Biochemist: The target is an RxLR effector protein from Phytophthora parasitica: MERKLDPYTLLLLAIKKQVFIDVQVAEMINSAKQDIHTGSIASKMEEAQFLKWSKDGNSDEGLSKRLGLNKAGDNLFESPMWGTWSVYVESLLKDPYESLVLVLKRTGSHEVDAVRMVNTAKLDSRTKSIAENMEELQFQKWLADGKKPRGNLQST

The starting minibinder is: GKEALEKALEELAGNFKEDLEEISEEVKEEEFNEEEIIEDVKEFYEDVKEDFEEYEDEEEFVKEFLEDVKEDPGLRILLKVFKKYRDAVRKARR

In silico complex, binder last:
């Protein structure tokens, strides 16, 4: 018994097979999503790509590396791949801010670095909207952390 | 050669939105041509069967995919993109 793939997934894979890598395909999709004439089909291509990534078992951290986000440094939110990664994380029913903090911790950074990234991005018109959304998620995370039962809080 | 292929891939990726928009308008305005679509699906099937063993019946695949195309013009658009990009890559590899 085999599983037949959705037609959009088959076409996406066939187009990608022409020697495009994940970043190129994501860039192609992102550009087309912003246009009223191509947006609908580009969104279906994105859903197919997310389905394939999920089926292949890509974690938040693993995909961030495949998309080159681990090399963005403080310019993370300027990367076109931030949008792709954050929407993928949401498709897994996860919070992009929490996921970012976890990825940073696993790579030797801290939540304070995420806070700095958000605050810096709020000052740039190109990333202000993204940063304000992330700041809202940041506040919600801190509020939830403060509501946890005693015993989950760090001493000192 | 290798440089020609890399240049072709950069052009295809850079032009994707414009190609998709142009092909979308073409599909919107064209009359449905079942014979042409069947030929394109058969060419696509050759690519599918290379990667996926579960698609061993060409006649069944073509019949089912054609029905999907009739219901969703986005599939016709992407089928044309696939053909264009495959042809461009093949030309660049010569």
């Amino acid at each position: 018994m085999e599983r037949k793939l959705d037609p959009y997934t088959l076409l996406l894979l066939a187009i990608k097979k022409q020697v495009f890598i994940d970043v190129q395909v994501a860039e192609m999709i992102n550009s087309a999503k912003q246009d009223i004439h191509t947006g609908s089909i580009a969104s279906k291509m994105e859903e197919a790509q997310f389905l394939k990534w999920s089926k292949d078992g890509n974690s938040d951290e693993g995909l961030s590396k495949r998309l080159g986000l681990n090399k963005a440094g403080d310019n993370l939110f300027e990367s076109p791949m931030w949008g792709t990664w954050s929407v993928y994380v949401e498709s897994l029913l996860k919070d992009p801010y929490e996921s970012l903090v976890l990825v940073l911790k696993r790579t030797g950074s801290h939540e304070v670095d995420a806070v700095r990234m958000v605050n810096t991005a709020k000052l740039d018109s190109r990333t202000k909207s993204i940063a304000e959304n992330m700041e809202e998620l940041q506040f919600q995370k801190w509020l939830a952390d403060g509501k946890k039962p005693r015993g989950n809080l760090q001493s000192t | 050669g290798k440089e020609a292929l890399e240049k072709a891939l950069e052009e295809l990726a850079g032009n994707f939105k414009e190609d998709l928009e142009e092909i979308s308008e073409e599909v919107k305005e064209e009359e449905f041509n079942e014979e042409e679509i069947i030929e394109d699906v058969k060419e696509f099937y050759e690519d599918v069967k290379e990667d996926f063993e579960e698609y061993e019946d060409e006649e069944e695949f073509v019949k089912e995919f054609l029905e999907d195309v009739k219901e969703d013009p986005g599939l016709r658009i992407l089928l044309k993109v696939f053909k264009k990009y495959r042809d461009a890559v093949r030309k660049a590899r010569r």

Structural biologist: All structures and binding effects here are model predictions, so experiments might show something different.

Biochemist: Would you expect E60->D to loosen this binder's hold on the target?

Structural biologist: No, the predicted hold is about the same. E60, on the binder's helix 3, forms a salt bridge with target K4. The shorter aspartate makes no steady contact, so that bridge seems dispensable. We keep the starting design.

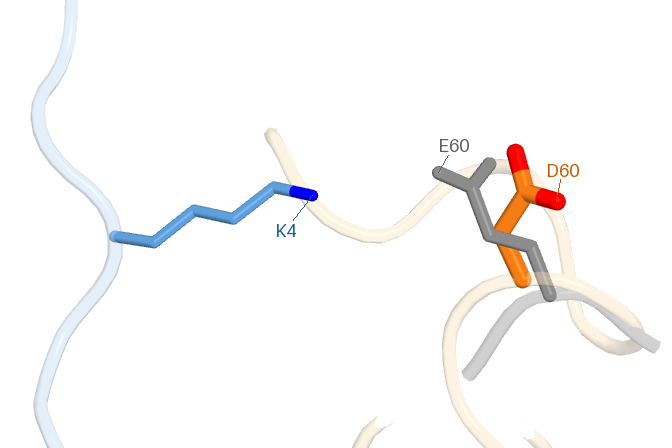
E60->D near target K4, with the old side chain gray, the new one orange and target residues blue. Throughout, dashed lines are the polar contacts of just the one model drawn; the text follows the consensus of the predictions, so the two can differ.

Biochemist: What does D51->K do to the binder's affinity?

Structural biologist: It sharply lowers predicted affinity. D51, on helix 2, rests against target K17 and pairs with its charge. With lysine there, no reliable bound arrangement emerges, plausibly because two positive charges now face each other.

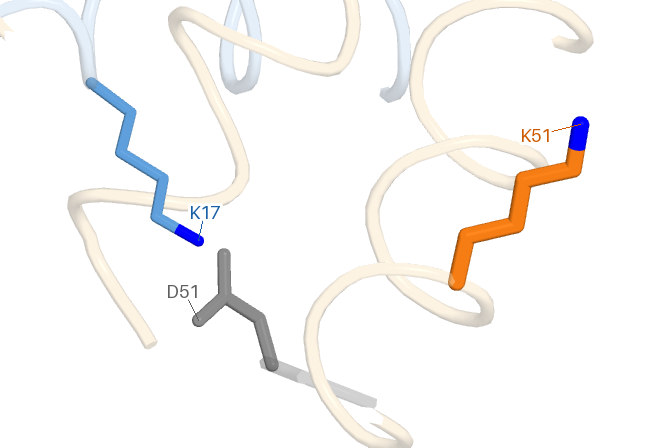
D51->K overlaid on the earlier pose, beside target K17.

Biochemist: True or false: compared with the running best, A13->P changes binding very little.

Structural biologist: False; predicted binding deteriorates badly. Binder A13 sits against target M28, and the proline variant has no convincing placement. Proline lacks the backbone hydrogen a helix needs, so it probably distorts helix 1.

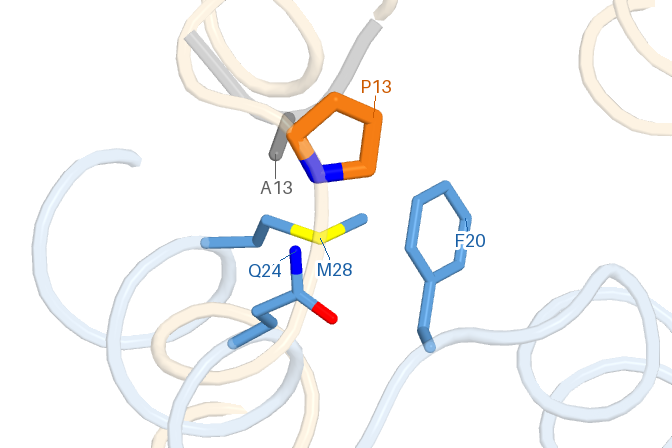
A13->P overlaid on the earlier pose, near target F20, Q24 and M28.

Biochemist: If we swap in L12->A, G74->M and L75->K, does the binder hold on any differently?

Structural biologist: Yes, its modelled hold is much weaker. On helix 1, A12 still touches target F20. On helix 4, M74 lies against target Y8, S40 and I41, where glycine only grazed Y8 and I41. Binder K75 keeps target P7 and Y8 but loses L11, and two salt bridges to target K17 disappear elsewhere. A charge in leucine's hydrophobic spot is a plausible culprit, though it isn't tested alone.

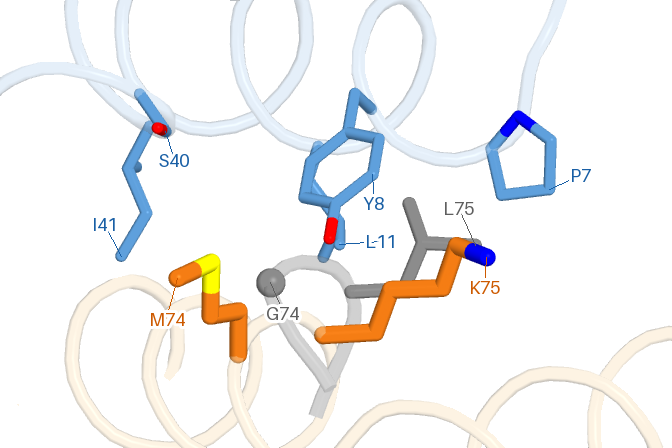
L75->K and G74->M with target P7, Y8, L11, S40 and I41.

Biochemist: Rate F82->L as positive, negative or null for affinity.

Structural biologist: Positive, by the prediction. On helix 4, phenylalanine contacts target A14, while leucine reaches both A14 and I15. Binder L5 also picks up target V19, and binder R86 meets target Q18, although two salt bridges to target K17 go. The smaller, branched side chain may sit more easily against this helix. This candidate becomes the running best.

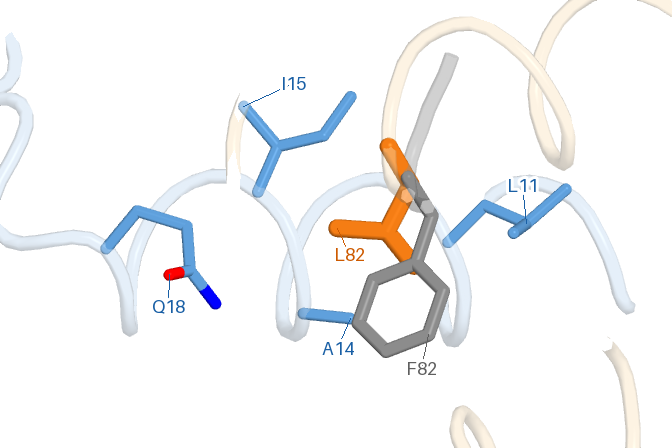
F82->L with target L11, A14, I15 and Q18.

Biochemist: Would you expect K17->A, D68->K and L82->F together to loosen the hold?

Structural biologist: Yes, the computed hold loosens. Binder position 17, on helix 1, loses its salt bridge to target D35 while still touching S31 and A32. Position 68, on helix 3, loses one to target R3 and puts a positive charge there instead. Binder F82 still contacts target A14 and I15, but reverses the earlier beneficial substitution. Any of these could contribute.

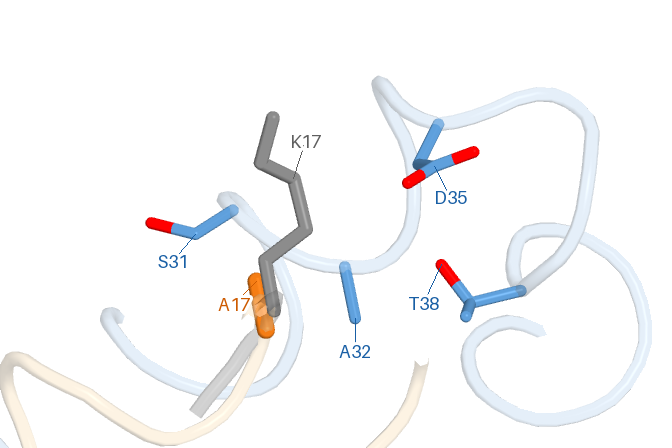
K17->A with target S31, A32, D35 and T38.

Biochemist: What do F16->M, L20->K and L79->M do to affinity?

Structural biologist: They lower it greatly in the prediction, leaving no trustworthy complex. On helix 1, F16 covers target M28, A32 and M45, and L20 meets target T38 and I41. Binder L79 only brushes target L11. I suspect removing the ring and adding a charge spoil this largely nonpolar patch, but I can't separate the effects.

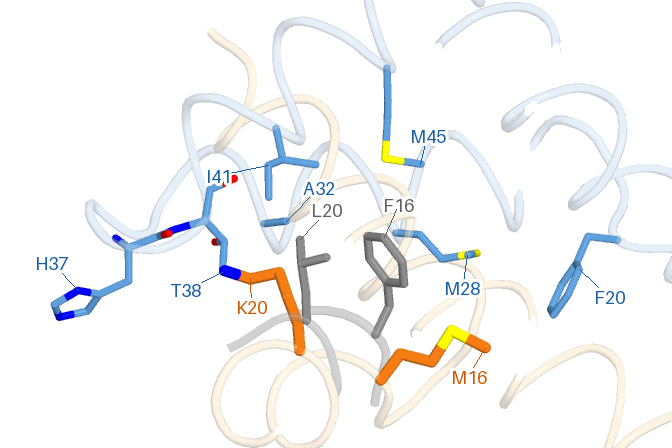
L20->K and F16->M overlaid on the earlier pose, near target M28, A32, T38, I41 and M45.

Biochemist: True or false: L9->F changes binding very little.

Structural biologist: False; modelled binding deteriorates. Leucine on helix 1 touches target V19 and F20, whereas phenylalanine keeps only V19. Binder L5 also loses target V19. The rigid ring may be too bulky to nestle beside this target loop.

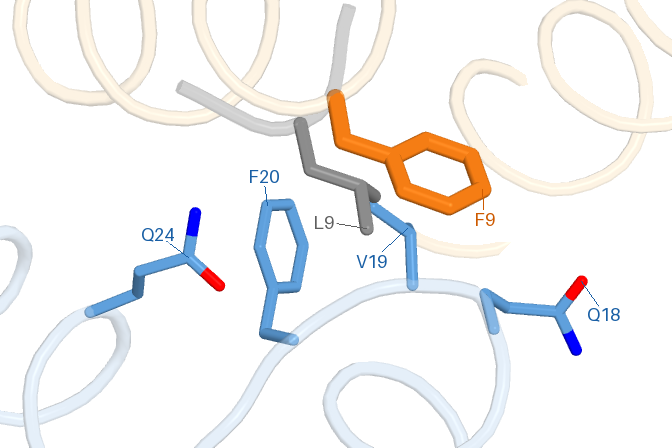
L9->F with target Q18, V19, F20 and Q24.

Biochemist: If we swap in L9->A, D51->Y and R76->E, does the hold differ?

Structural biologist: Yes, it is predicted to hold on better. Binder A9 keeps both target V19 and F20, and binder A13 now reaches F20 too. Binder Y51 trades the salt bridge with target K17 for packing against target L13, while binder D47 gains a hydrogen bond to target Q18. Position 76, on helix 4, makes no lasting contact either way. Closer nonpolar packing may explain the gain, but no single substitution can claim it. All three enter the running best.

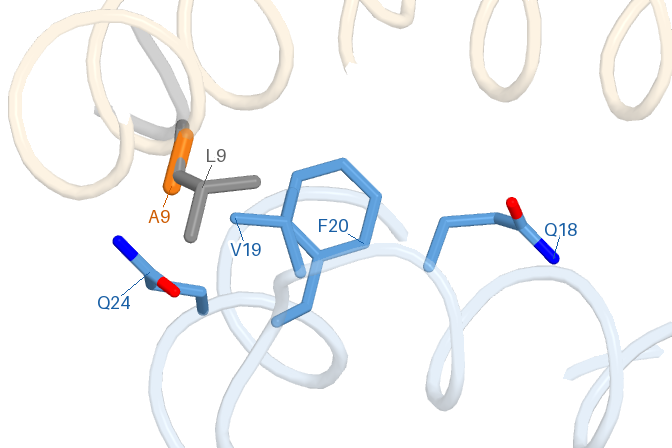
L9->A with target Q18, V19, F20 and Q24.

Biochemist: Rate I77->R as positive, negative or null.

Structural biologist: Strongly negative, most likely, as the prediction finds no dependable binding position. I77, on helix 4, lies against target I41. A long, charged arginine is probably a poor replacement in that greasy contact.

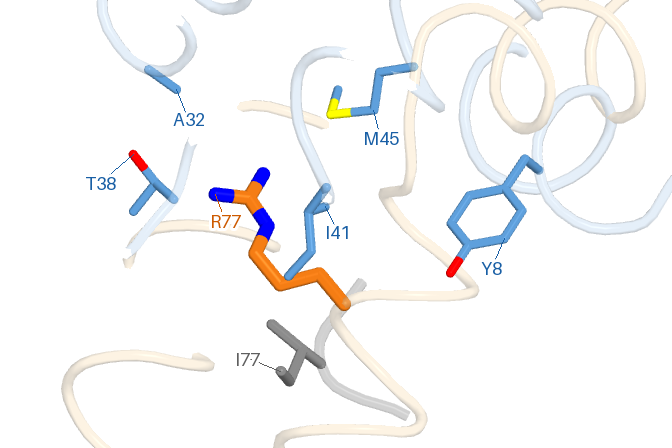
I77->R overlaid on the earlier pose, near target Y8, I41 and M45.

Biochemist: Would you expect K17->Y, F65->V and L78->F to loosen the hold?

Structural biologist: Yes, the predicted hold loosens greatly, and the binder shifts position. Binder Y17 touches target S31 but loses the bridge to D35. On helix 3, F65 covers target P7 and L11, whereas valine hardly reaches P7. On helix 4, L78 fits among target Y8, L11, I41 and M45, but phenylalanine meets only I15 and M45. Helix 1 loses contacts too. Shrinking one central side chain while enlarging another may upset the fit.

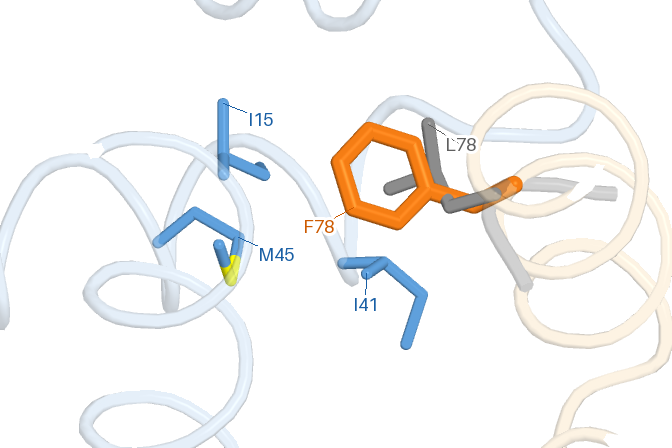
L78->F with target I15, I41 and M45, the old binder overlaid on the new pose.

Biochemist: What do E56->Q, F65->L and I77->M do to affinity?

Structural biologist: They reduce computed affinity steeply, and no credible complex forms. Binder E56 sits in a loop without steady target contact, so suspicion falls on F65, against target P7 and L11, and I77, against target I41. Both replacements are hydrophobic, which suggests shape matters at one or both sites.

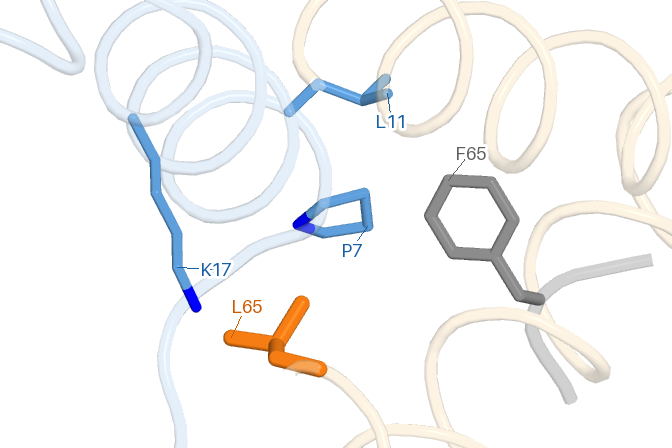
F65->L overlaid on the earlier pose, with target P7, L11 and K17.

Biochemist: True or false: A9->L, A13->K and G74->A together change binding very little.

Structural biologist: False; predicted binding worsens. Binder L9 contacts target V19 and F20, just as alanine does. Binder K13 keeps target M28, reaches Q24 and forms a salt bridge with E27, but loses F20. Binder A74 presses on target Y8 and I41. Meanwhile, binder L12 loses target F20 and binder D47 loses its hydrogen bond to target Q18. The larger side chains may hold the surfaces apart.

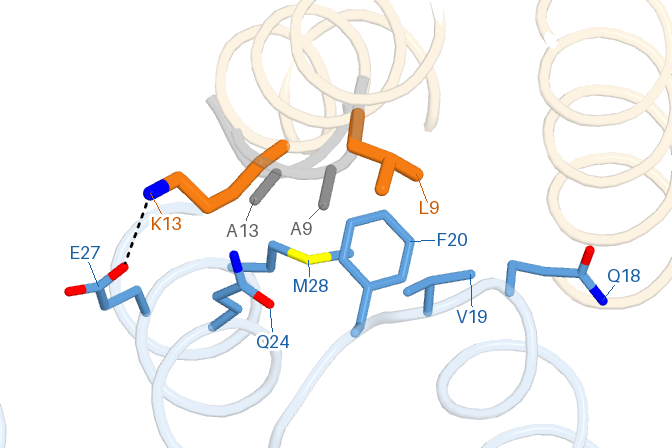
A13->K and A9->L with target V19, F20, Q24, E27 and M28.

Biochemist: If we swap in E21->K, does the binder hold on any differently?

Structural biologist: Not really; the modelled hold stays about level. E21, on helix 1, sits near the like charge of target D35. Lysine bridges to D35 and adds contact with target H37, but binder K17 loses its own bridge to D35. One pairing seems simply to replace another, and the running best stays.

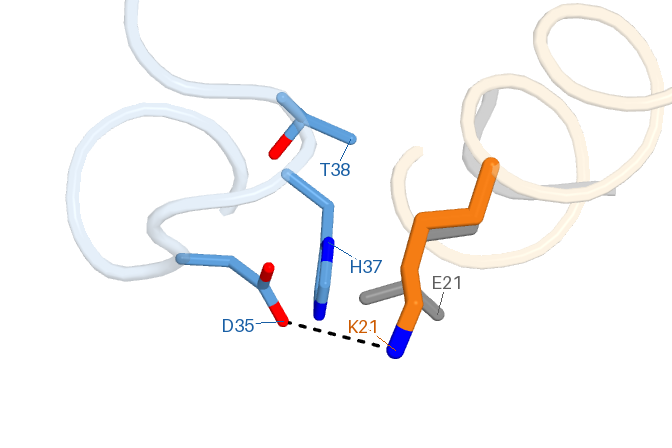
E21->K with target D35, H37 and T38.

Biochemist: Rate E21->L, F65->Y and L75->K together.

Structural biologist: Very negative, most likely; the prediction can't place this candidate with confidence. Binder E21 borders target D35 and T38, while binder F65 and L75 share target P7 and L11, with L75 also touching Y8. Adding a hydroxyl and a charge to that nonpolar cluster could be costly, though the individual effects are unresolved.

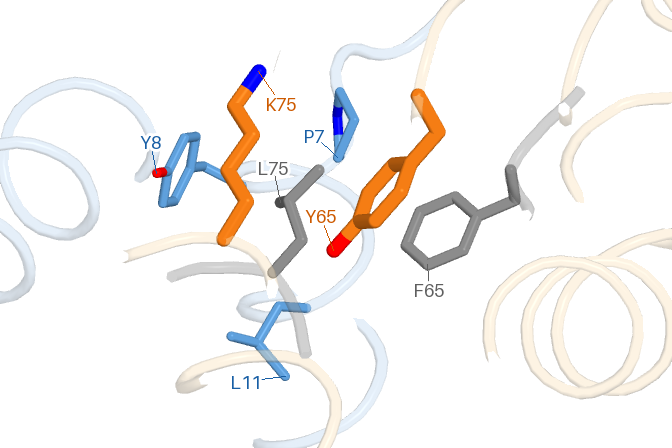
L75->K and F65->Y overlaid on the earlier pose, near target P7, Y8 and L11.

Biochemist: Would you expect S24->Q to loosen the hold?

Structural biologist: No, the predicted hold is essentially unchanged. Serine on helix 1 just skims target I41. Glutamine reaches target T38 and I41 and hydrogen-bonds to the backbone of H37. These added contacts don't explain the flat result, and the substitution isn't kept.

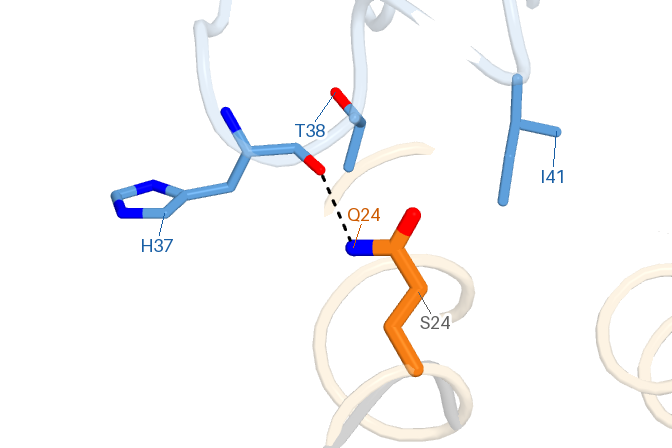
S24->Q with target H37, T38 and I41.

Biochemist: What do L12->F, V48->E and E56->K do to affinity?

Structural biologist: They lower predicted affinity. Binder F12 keeps target F20 and adds M28, while loop position 56 still makes no steady contact. On helix 2, E48 gains a salt bridge with target K17 but gives up valine's contact with target L10. Two binder contacts with target Q18 also vanish. The new bridge may not repay the lost packing, though the cause isn't isolated.

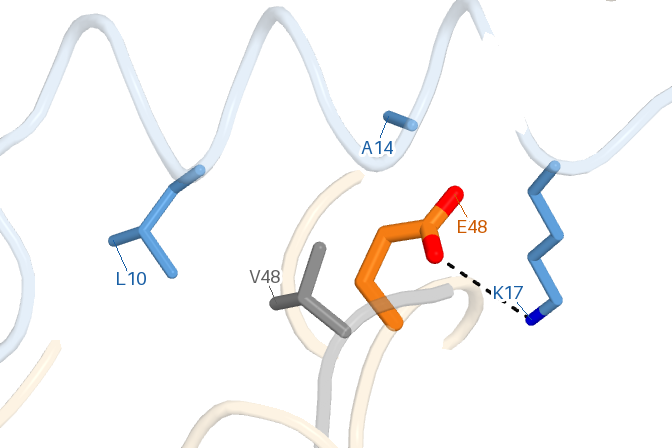
V48->E with target L10, A14 and K17.

Biochemist: Which design comes out best overall?

Structural biologist: The one carrying F82->L, L9->A, D51->Y and R76->E, which is predicted to bind far better than the start: GKEALEKAAEELAGNFKEDLEEISEEVKEEEFNEEEIIEDVKEFYEDVKEYFEEYEDEEEFVKEFLEDVKEDPGLEILLKVLKKYRDAVRKARR

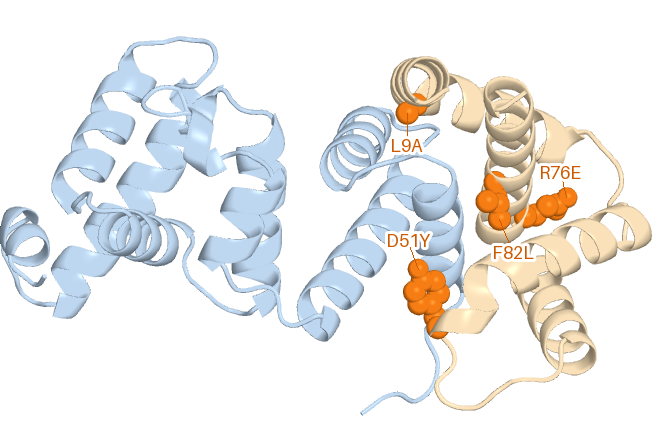
The final complex, with the target pale blue, the binder pale orange and side chains that differ from the start as orange spheres.

Biochemist: So what does this target want from a binder?

Structural biologist: The predictions favor well-fitted hydrophobic side chains. Binder F44, V48, F65, L75 and L78 cover the target helix bearing P7, Y8, L10, L11 and A14, where leucine suits binder position 82 better than phenylalanine. Binder F16, L20, I77 and L78 cover target M28, A32, I41 and M45. Alanines at binder positions 9 and 13 fit beside target F20, and Y51 rests on target L13, although several of these preferences come from combined substitutions.

Around that core, the favored design pairs binder K17 with target D35, and binder E50, E64 and D72 with target K17, K4 and K44, respectively. Extra polar contacts alone bring no clear predicted gain. The predictions argue against proline within helix 1, a bulky ring at binder position 9, lysine at 51 facing target K17, and charges or altered shapes in the central hydrophobic contacts.